# An antibody Fv against an archaeal winged helix domain

The starting design was an antibody Fv seated against a helix of its target, the ArnR1-like winged helix-turn-helix domain-containing protein of a Nitrososphaeria archaeon.

Target: MGRRGKIEIYMDILESALDGKGATNLSYRASLSYVQFQKSLEKLLDRGLLKIDDKTKLYKTTEHGRKLLKHWKKMERILGA

Starting design: VH: QVQLQQPGTELVKPGASVKLSCKASGYTYTSASFHWVKQRPGQGLEWIGHISHRLLIINYNEKFKRMATLTVDKSSSTAYMQLSSLTSEDSAVYYCARLEITDDIYKEYWGQGTSVTVSS VL: EIQMTQTTSSLSASLGDRVTISCRASQDIDGNLNWYQQKPDGTVKLLIYYANKLHSGVPSRFSGSGSGTDYSLTISNLEQEDIATYFCQQDYSLPFTFGGGTKLEIK

In silico complex, binder last:
Amino acid sequence: MGRRGKIEIYMDILESALDGKGATNLSYRASLSYVQFQKSLEKLLDRGLLKIDDKTKLYKTTEHGRKLLKHWKKMERILGA
Amino acid sequence: QVQLQQPGTELVKPGASVKLSCKASGYTYTSASFHWVKQRPGQGLEWIGHISHRLLIINYNEKFKRMATLTVDKSSSTAYMQLSSLTSEDSAVYYCARLEITDDIYKEYWGQGTSVTVSS
Amino acid sequence: EIQMTQTTSSLSASLGDRVTISCRASQDIDGNLNWYQQKPDGTVKLLIYYANKLHSGVPSRFSGSGSGTDYSLTISNLEQEDIATYFCQQDYSLPFTFGGGTKLEIK
């Protein structure tokens, strides 16, 4: 597989986490090395696009993240990506 | 620059436990992953596990899962590994390494290792 | 679990030489390969990450290459301080694993 850009990686993680997922399941779906996966999670948490439930350890896309993902998909549709 | 401080030696009796420390200094307050690595005398390196406290991620190599427990004290920037039910096969140097996970630039630094000797 | 193989366990070279150390993964690791130097005193340092990226503070005479399953570390213009054991390590999937090491000696 060719390398995805950083934004595409973030959007893939946000989409995967819409219904809540543990880190192991997310890492599998992200198709990244584990190190790059952790760096992506850190960024998404820092930017408030993803949150983690301390009790369940599930990662879930925030409302802000959902909004960003919706706009990203619209841009892809318009630009033919 | 981050420096990692580990005690030089630990002497332990068979069946006992030891708690190894890895103190990060250089006044860094960034998200990190602490890794632990075992090396027996004259042998290669074995990954034990890692802990990324902010991400609430702890993973162990299955080989070490029953004996190793990883924790972090964020207030002191110190990572810990407790090893339990020690045998002579656990005599080794135990390294910690800290990988920064908040930067695009890959930064990873190693401690000097703690030599653990298990003897009756 | 991904096995990492360094078929050359020791290597002799002269000062000033160009030395290449090989590493093979048991499956495609998509460039997720690091190189470490362990000095005789036990000190371990990261040299190269993601197959070919130089870690901070590492001399430019070190370089990495490879893709898929086959990787190599090259030391150009060998210096006395480069006497060490070199380990490859994959960080693609858990558990992370190391090669058996290649000990570099002076002829």

All complexes were modelled and all binding outcomes predicted, rather than measured. HC and LC mark the binder's heavy and light chains, each numbered sequentially.

At one end of the helix, target Tyr34 lay among HC His50, HC Asn59, LC Leu94 and LC Phe96. Further along, HC Ser52 hydrogen-bonded to target Gln38, HC Leu55 rested against target Gln38, Leu41 and Glu42, and HC Arg54 formed a salt bridge with that glutamate. This design served as the first running best.

## 1. HC p.Leu56Met, p.Thr102Ser, p.Asp103Glu; LC p.Gly31Arg

These mutations left predicted binding to the target about unchanged. HC Met56 met target Ile52, Asp54 and Lys57, as leucine had. HC Glu103 traded a backbone hydrogen bond to target Lys39 for salt bridges with Lys6 and Lys43, while HC Ser102 lost threonine's contact with target Glu42. LC Arg31 found no steady partner. Gains and losses may have cancelled, and the starting design stayed.

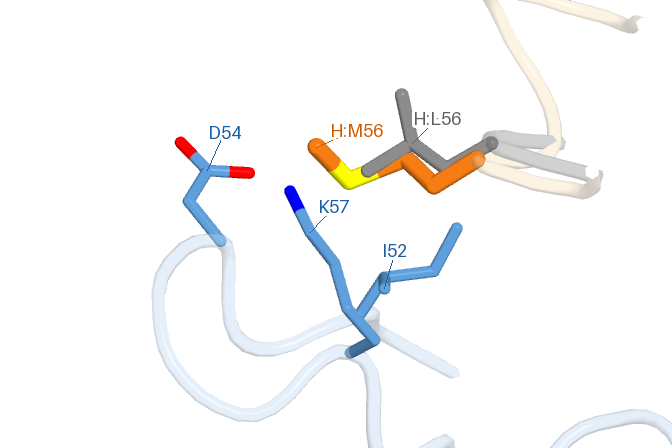
HC p.Leu56Met is shown beside target Ile52, Asp54 and Lys57, with the old side chain gray, the new orange and the target residues blue. In every panel, a dashed line is a polar contact in that particular model; the discussion ignores those that don't recur across predictions.

## 2. HC p.Phe34Tyr, p.His53Pro, p.Arg54Lys, p.Leu55Tyr

This set sharply weakened predicted binding and was dropped. The mutant could not be placed reliably, so its contacts were unknown. HC Phe34 and His53 had made no steady contact, but HC Arg54 and Leu55 had both engaged target Glu42, and changing them beside a new proline may have disrupted CDR-H2.

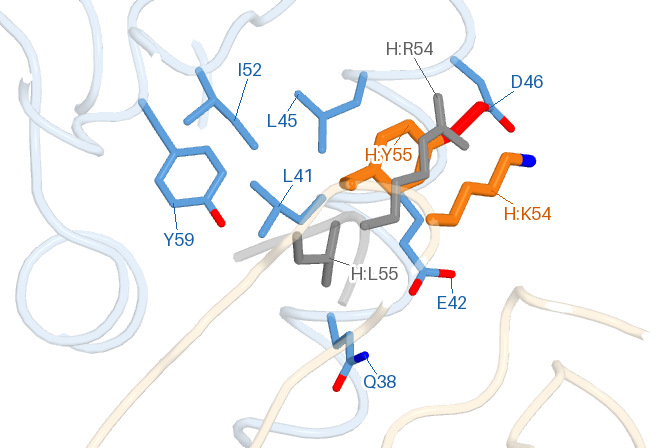
HC p.Leu55Tyr and p.Arg54Lys are shown with target Gln38, Leu41, Glu42 and Asp46.

## 3. HC p.His53Ala, p.Ile101Leu, p.Thr102Ser; LC p.Tyr92Leu

Of the running best and this mutant, the better predicted binder was the mutant. HC Ile101 had only grazed target Lys39 and Glu42, whereas leucine, which branches further from the backbone, settled against Gln38 and Glu42. HC Ser102 gave up threonine's contact, and HC position 53 still had no steady partner. LC Leu92 kept tyrosine's contact with target Ser33 and its main-chain hydrogen bond to target Tyr34, although LC Asn32 lost its bond to that serine. Closer CDR-H3 packing was a plausible cause, but no mutation was isolated. All four were carried forward.

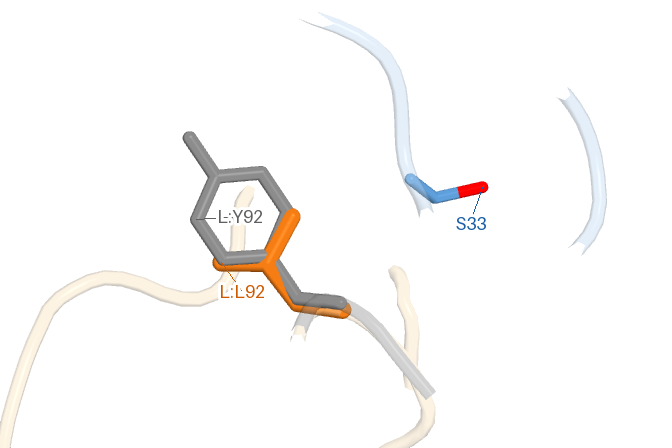
LC p.Tyr92Leu is shown beside target Ser33.

## 4. HC p.Leu55Gly, p.Asp103Glu, p.Tyr106Leu; LC p.Leu92Arg

For predicted binding to the target, this combination was strongly detrimental, and it was discarded. No dependable complex emerged. Glycine removed the side chain with which HC Leu55 had covered target Gln38, Leu41 and Glu42, probably costing nonpolar contact, though the other mutations may have shared the blame.

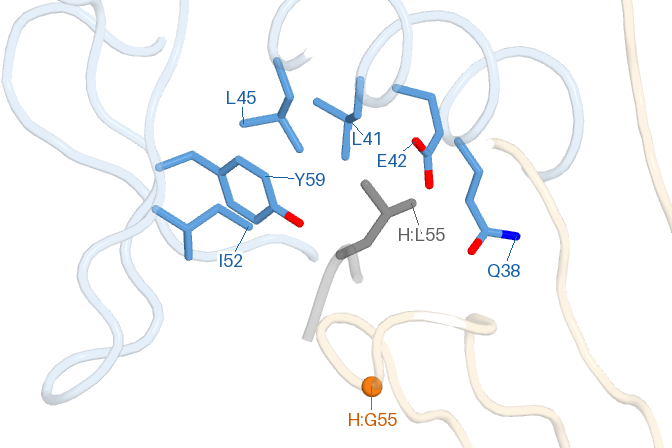
HC p.Leu55Gly is laid onto the earlier pose near target Gln38, Leu41 and Glu42.

## 5. HC p.Ser33Glu, p.Asn59Gln, p.Asp103Tyr; LC p.Leu94Ile

These substitutions greatly reduced computed affinity and were not kept. HC Asn59 and LC Leu94 had flanked target Tyr34, HC Asp103 had bonded through its backbone to target Lys39, and HC Ser33 had skimmed target Gln38. The larger HC side chains may have crowded these sites, but the new pose was too uncertain to tell.

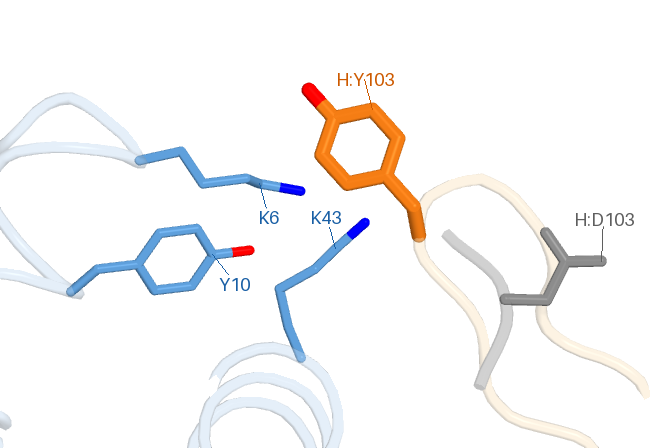
HC p.Asp103Tyr is laid onto the earlier pose near target Lys6, Tyr10 and Lys43.

## 6. HC p.Arg54Asn, p.Ile57Arg; LC p.Asn32Thr, p.Leu92Asp

Introducing these mutations decreased predicted affinity steeply, and the running best stood. HC Arg54 had by then paired with both Glu42 and Asp46 of the target, salt bridges that neutral asparagine could not supply. Charges also replaced HC Ile57 and LC Leu92, which had lain against target Ala23 and Ser33 respectively. Any of these could have hurt; the mutant's placement remained unresolved.

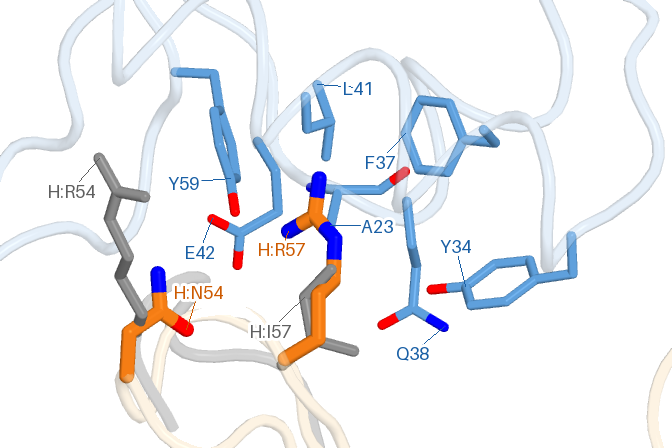
HC p.Ile57Arg and p.Arg54Asn are laid onto the earlier pose near target Ala23, Tyr34 and Glu42.

## 7. HC p.Tyr29Phe, p.Leu55Tyr; LC p.Ala51Thr, p.Leu92Tyr

These mutations greatly weakened modelled binding to the target and were dropped. HC Tyr55 left leucine's contacts with target Gln38, Leu41 and Tyr59, lying against Glu42 and Leu45 and hydrogen-bonding to Asp46. HC Ser31 and Ser52 lost their bonds to target Glu42 and Gln38, while HC Ser33 and His50 took up the glutamine. LC Tyr92 made only faint contact, and the other two mutated sites made no steady contact. The bulky ring at HC position 55 may have shifted the interface.

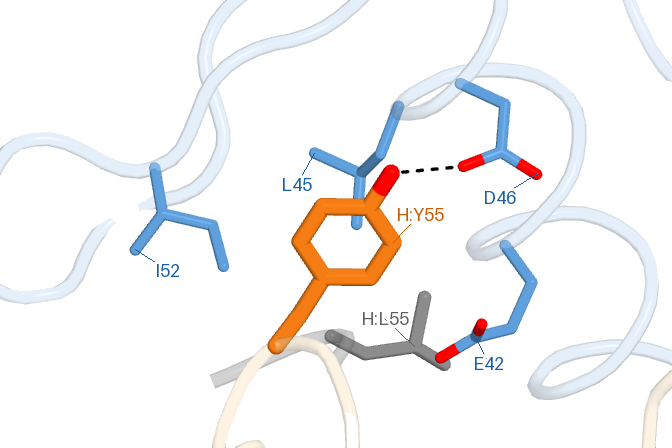
HC p.Leu55Tyr is shown near target Glu42, Leu45 and Asp46, with the old binder laid onto the new pose.

## 8. HC p.Leu55Asn, p.Ile57Ser, p.Glu100Asp, p.Leu101Glu

This set severely weakened predicted binding and was rejected. It gave no trustworthy pose. Three aliphatic contact residues had become polar, and HC Glu101 put an acid where leucine had touched target Glu42, inviting repulsion. HC Glu100 had bonded to target Lys39 through its backbone, so the cost of shortening it was less evident.

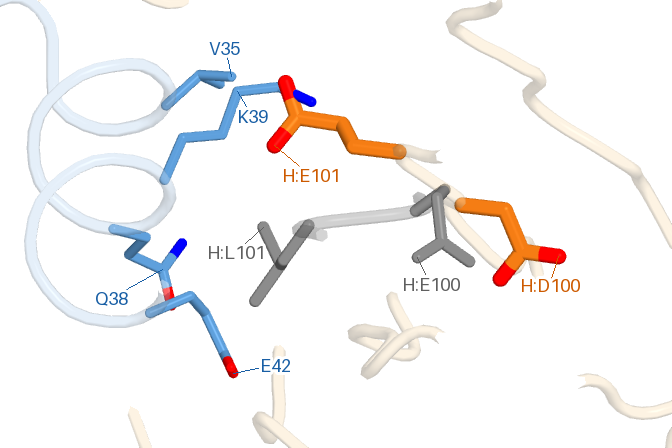
HC p.Leu101Glu and p.Glu100Asp are laid onto the earlier pose near target Gln38, Lys39 and Glu42.

## 9. LC p.Leu94Tyr

Between the running best and this mutant, the better predicted binder was the running best, by far. Like leucine, the new tyrosine touched target Tyr34, which also gained contacts with HC His35 and His50. Further away, however, HC Ser52 lost its hydrogen bond to target Gln38, and HC Ser31 and Leu56 lost packing against target Glu42 and Asp54. One larger side chain apparently changed how the whole Fv sat, and it was not kept.

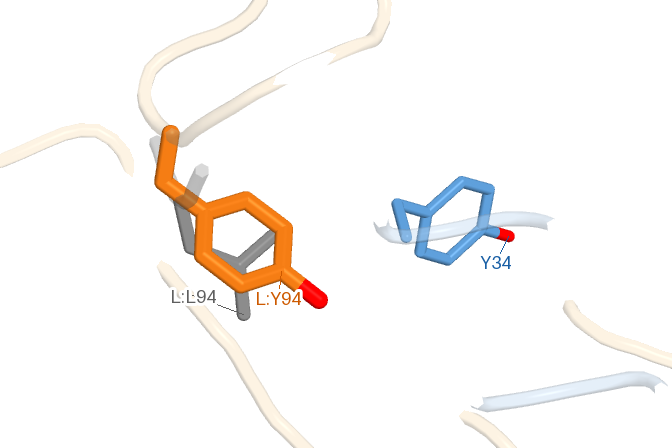
LC p.Leu94Tyr is shown beside target Tyr34.

## 10. HC p.Leu55Tyr, p.Asp103Glu, p.Lys107Glu; LC p.Leu92Tyr

For computed binding, these mutations were highly detrimental, and none was retained. HC Tyr55 again moved toward target Leu45 and Asp46, and the hydrogen bonds of HC Ser31 and Ser52 again vanished. HC Glu103 met target Lys6, Lys39 and the Ser40 backbone, while HC Glu107 had no steady partner. This time LC Tyr92 preserved leucine's contacts, which pointed further toward HC Tyr55 without isolating it.

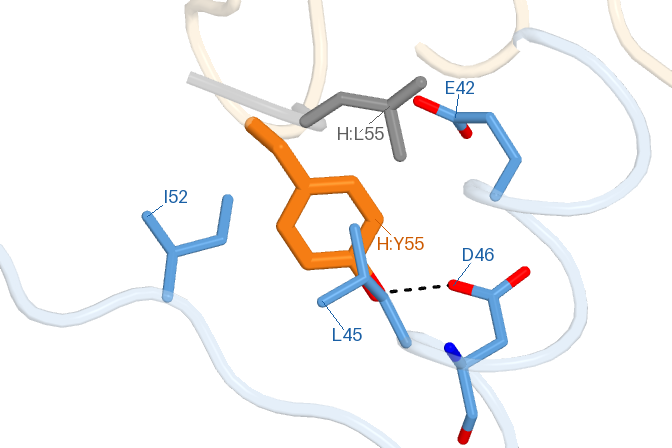
HC p.Leu55Tyr is shown near target Glu42, Leu45 and Asp46, with the old binder superimposed on the new pose.

## 11. LC p.Leu94Pro

This substitution enhanced predicted affinity for the target. Proline kept leucine's contact with target Tyr34, and HC Ile57 now reached that ring too, although LC Asp91 eased away from target Val35. Being compact and rigid, proline may have steadied CDR-L3 and let the tyrosine sit more snugly between the chains. The mutant became the running best.

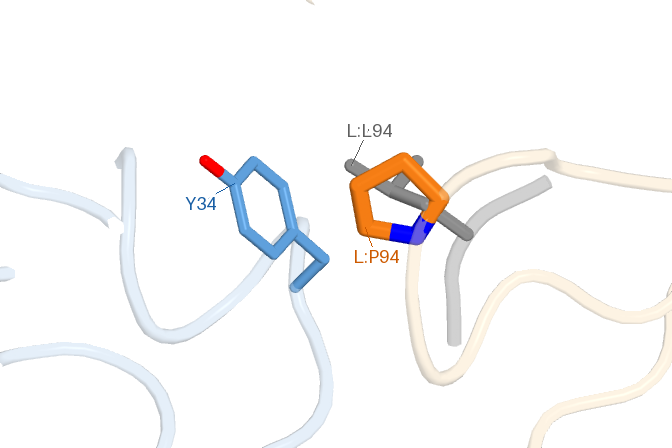
LC p.Leu94Pro is shown beside target Tyr34.

## 12. HC p.Ser33Tyr, p.Asn59His; LC p.Asp91Glu, p.Phe96Tyr

Introducing these mutations greatly decreased expected affinity, and they were set aside. HC His59 touched target Tyr34 without asparagine's hydrogen bond. LC Tyr96 left that ring and joined LC Glu91 at target Val35, from which HC Leu99 and Tyr106 withdrew. HC Tyr33 bonded to target Gln38 as HC Ser52 let go. The larger residues seemed to displace existing contacts as they made their own.

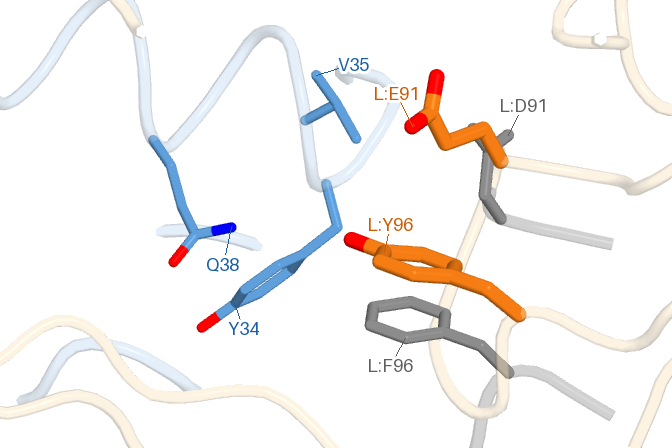
LC p.Asp91Glu and p.Phe96Tyr are shown with target Tyr34, Val35 and Gln38.

## 13. HC p.Ser31Leu, p.Ser52Pro, p.Leu55Met, p.Ile57Leu

This combination sharply weakened predicted binding to the target and was discarded. Both serines lost their hydroxyls, having hydrogen-bonded to target Glu42 and Gln38, and two hydrophobic contact residues changed shape. Lost polar bonds were a reasonable suspicion, but no reliable structure could confirm it.

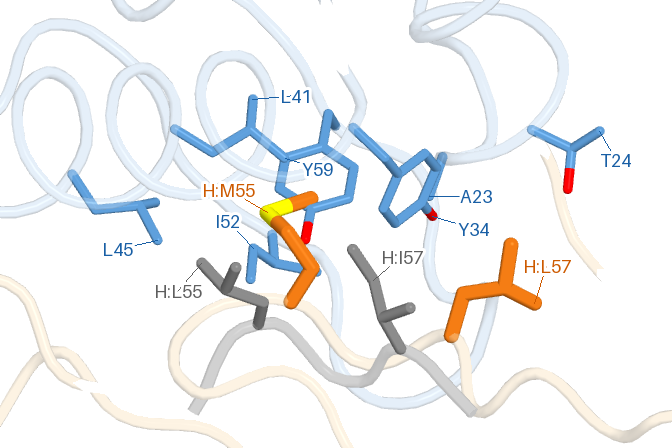
HC p.Leu55Met and p.Ile57Leu are laid onto the earlier pose near target Ala23, Tyr34, Leu41 and Tyr59.

## 14. HC p.Ser52Gly, p.Leu55Lys, p.Leu101His, p.Tyr106Ser

These mutations weakened modelled binding drastically, leaving the running best in place. The first three sites had surrounded target Gln38, and HC Tyr106 had leaned on target Val35. Lysine's charge may have suited the surface around target Leu41 poorly, though the mutant's contacts could not be established.

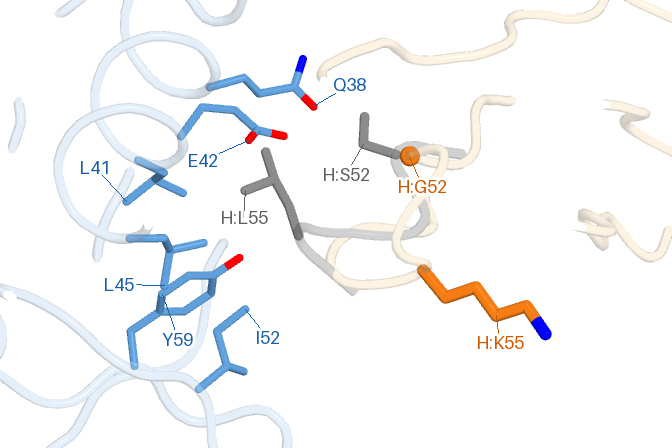
HC p.Leu55Lys and p.Ser52Gly are laid onto the earlier pose near target Gln38, Leu41 and Glu42.

## 15. HC p.Arg54Tyr, p.Asn59Val, p.Leu101Ile; LC p.Phe96Leu

Of this mutant and the running best, the running best was much the better predicted binder, and it stayed. Tyrosine lacked the charge HC Arg54 had offered target Glu42 and Asp46, and valine lacked the amide of HC Asn59, a hydrogen-bond partner of target Tyr34. Two packing residues also changed shape. With the pose uncertain, these were only possible causes.

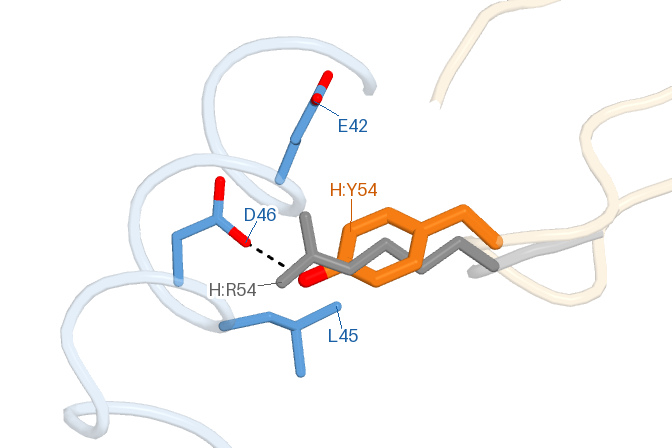
HC p.Arg54Tyr is shown with target Glu42, Leu45 and Asp46.

## The final design and what the predictions favored

Mutant 11 was the overall best, predicted to bind far better than the start. It carried HC p.His53Ala, p.Ile101Leu and p.Thr102Ser, with LC p.Tyr92Leu and p.Leu94Pro.

Final design: VH: QVQLQQPGTELVKPGASVKLSCKASGYTYTSASFHWVKQRPGQGLEWIGHISARLLIINYNEKFKRMATLTVDKSSSTAYMQLSSLTSEDSAVYYCARLELSDDIYKEYWGQGTSVTVSS VL: EIQMTQTTSSLSASLGDRVTISCRASQDIDGNLNWYQQKPDGTVKLLIYYANKLHSGVPSRFSGSGSGTDYSLTISNLEQEDIATYFCQQDLSPPFTFGGGTKLEIK

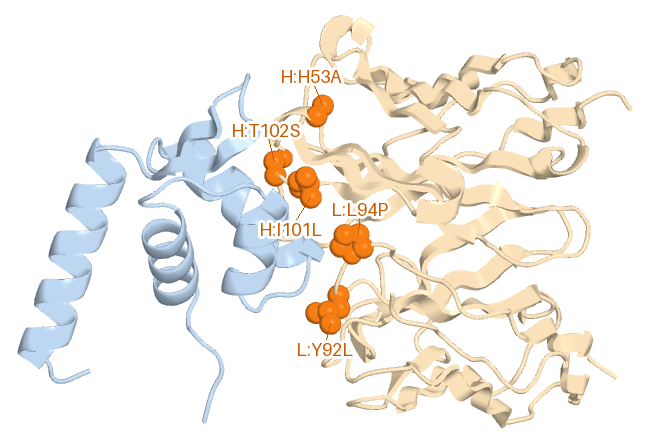
The final complex is shown with the target pale blue, the binder pale orange and side chains that differ from the start as orange spheres.

The predictions favored a close fit along the target helix. Around target Tyr34, that meant compact LC Pro94, aromatic LC Phe96, aliphatic HC Ile57 and a hydrogen bond from HC Asn59. Around target Gln38 and Glu42, it meant leucines at HC positions 55 and 101, small hydrogen-bonding serines at HC positions 31 and 52, and positive HC Arg54, which also reached target Asp46. Only the proline's benefit was isolated.

They disfavored tyrosine at LC position 94 and every combination that replaced HC Arg54 or Leu55. Each much weaker mutant with a readable pose had also lost the bond between HC Ser52 and target Gln38, despite gaining contacts elsewhere. The favored course was to preserve that bond and avoid bulk that could unseat CDR-H2.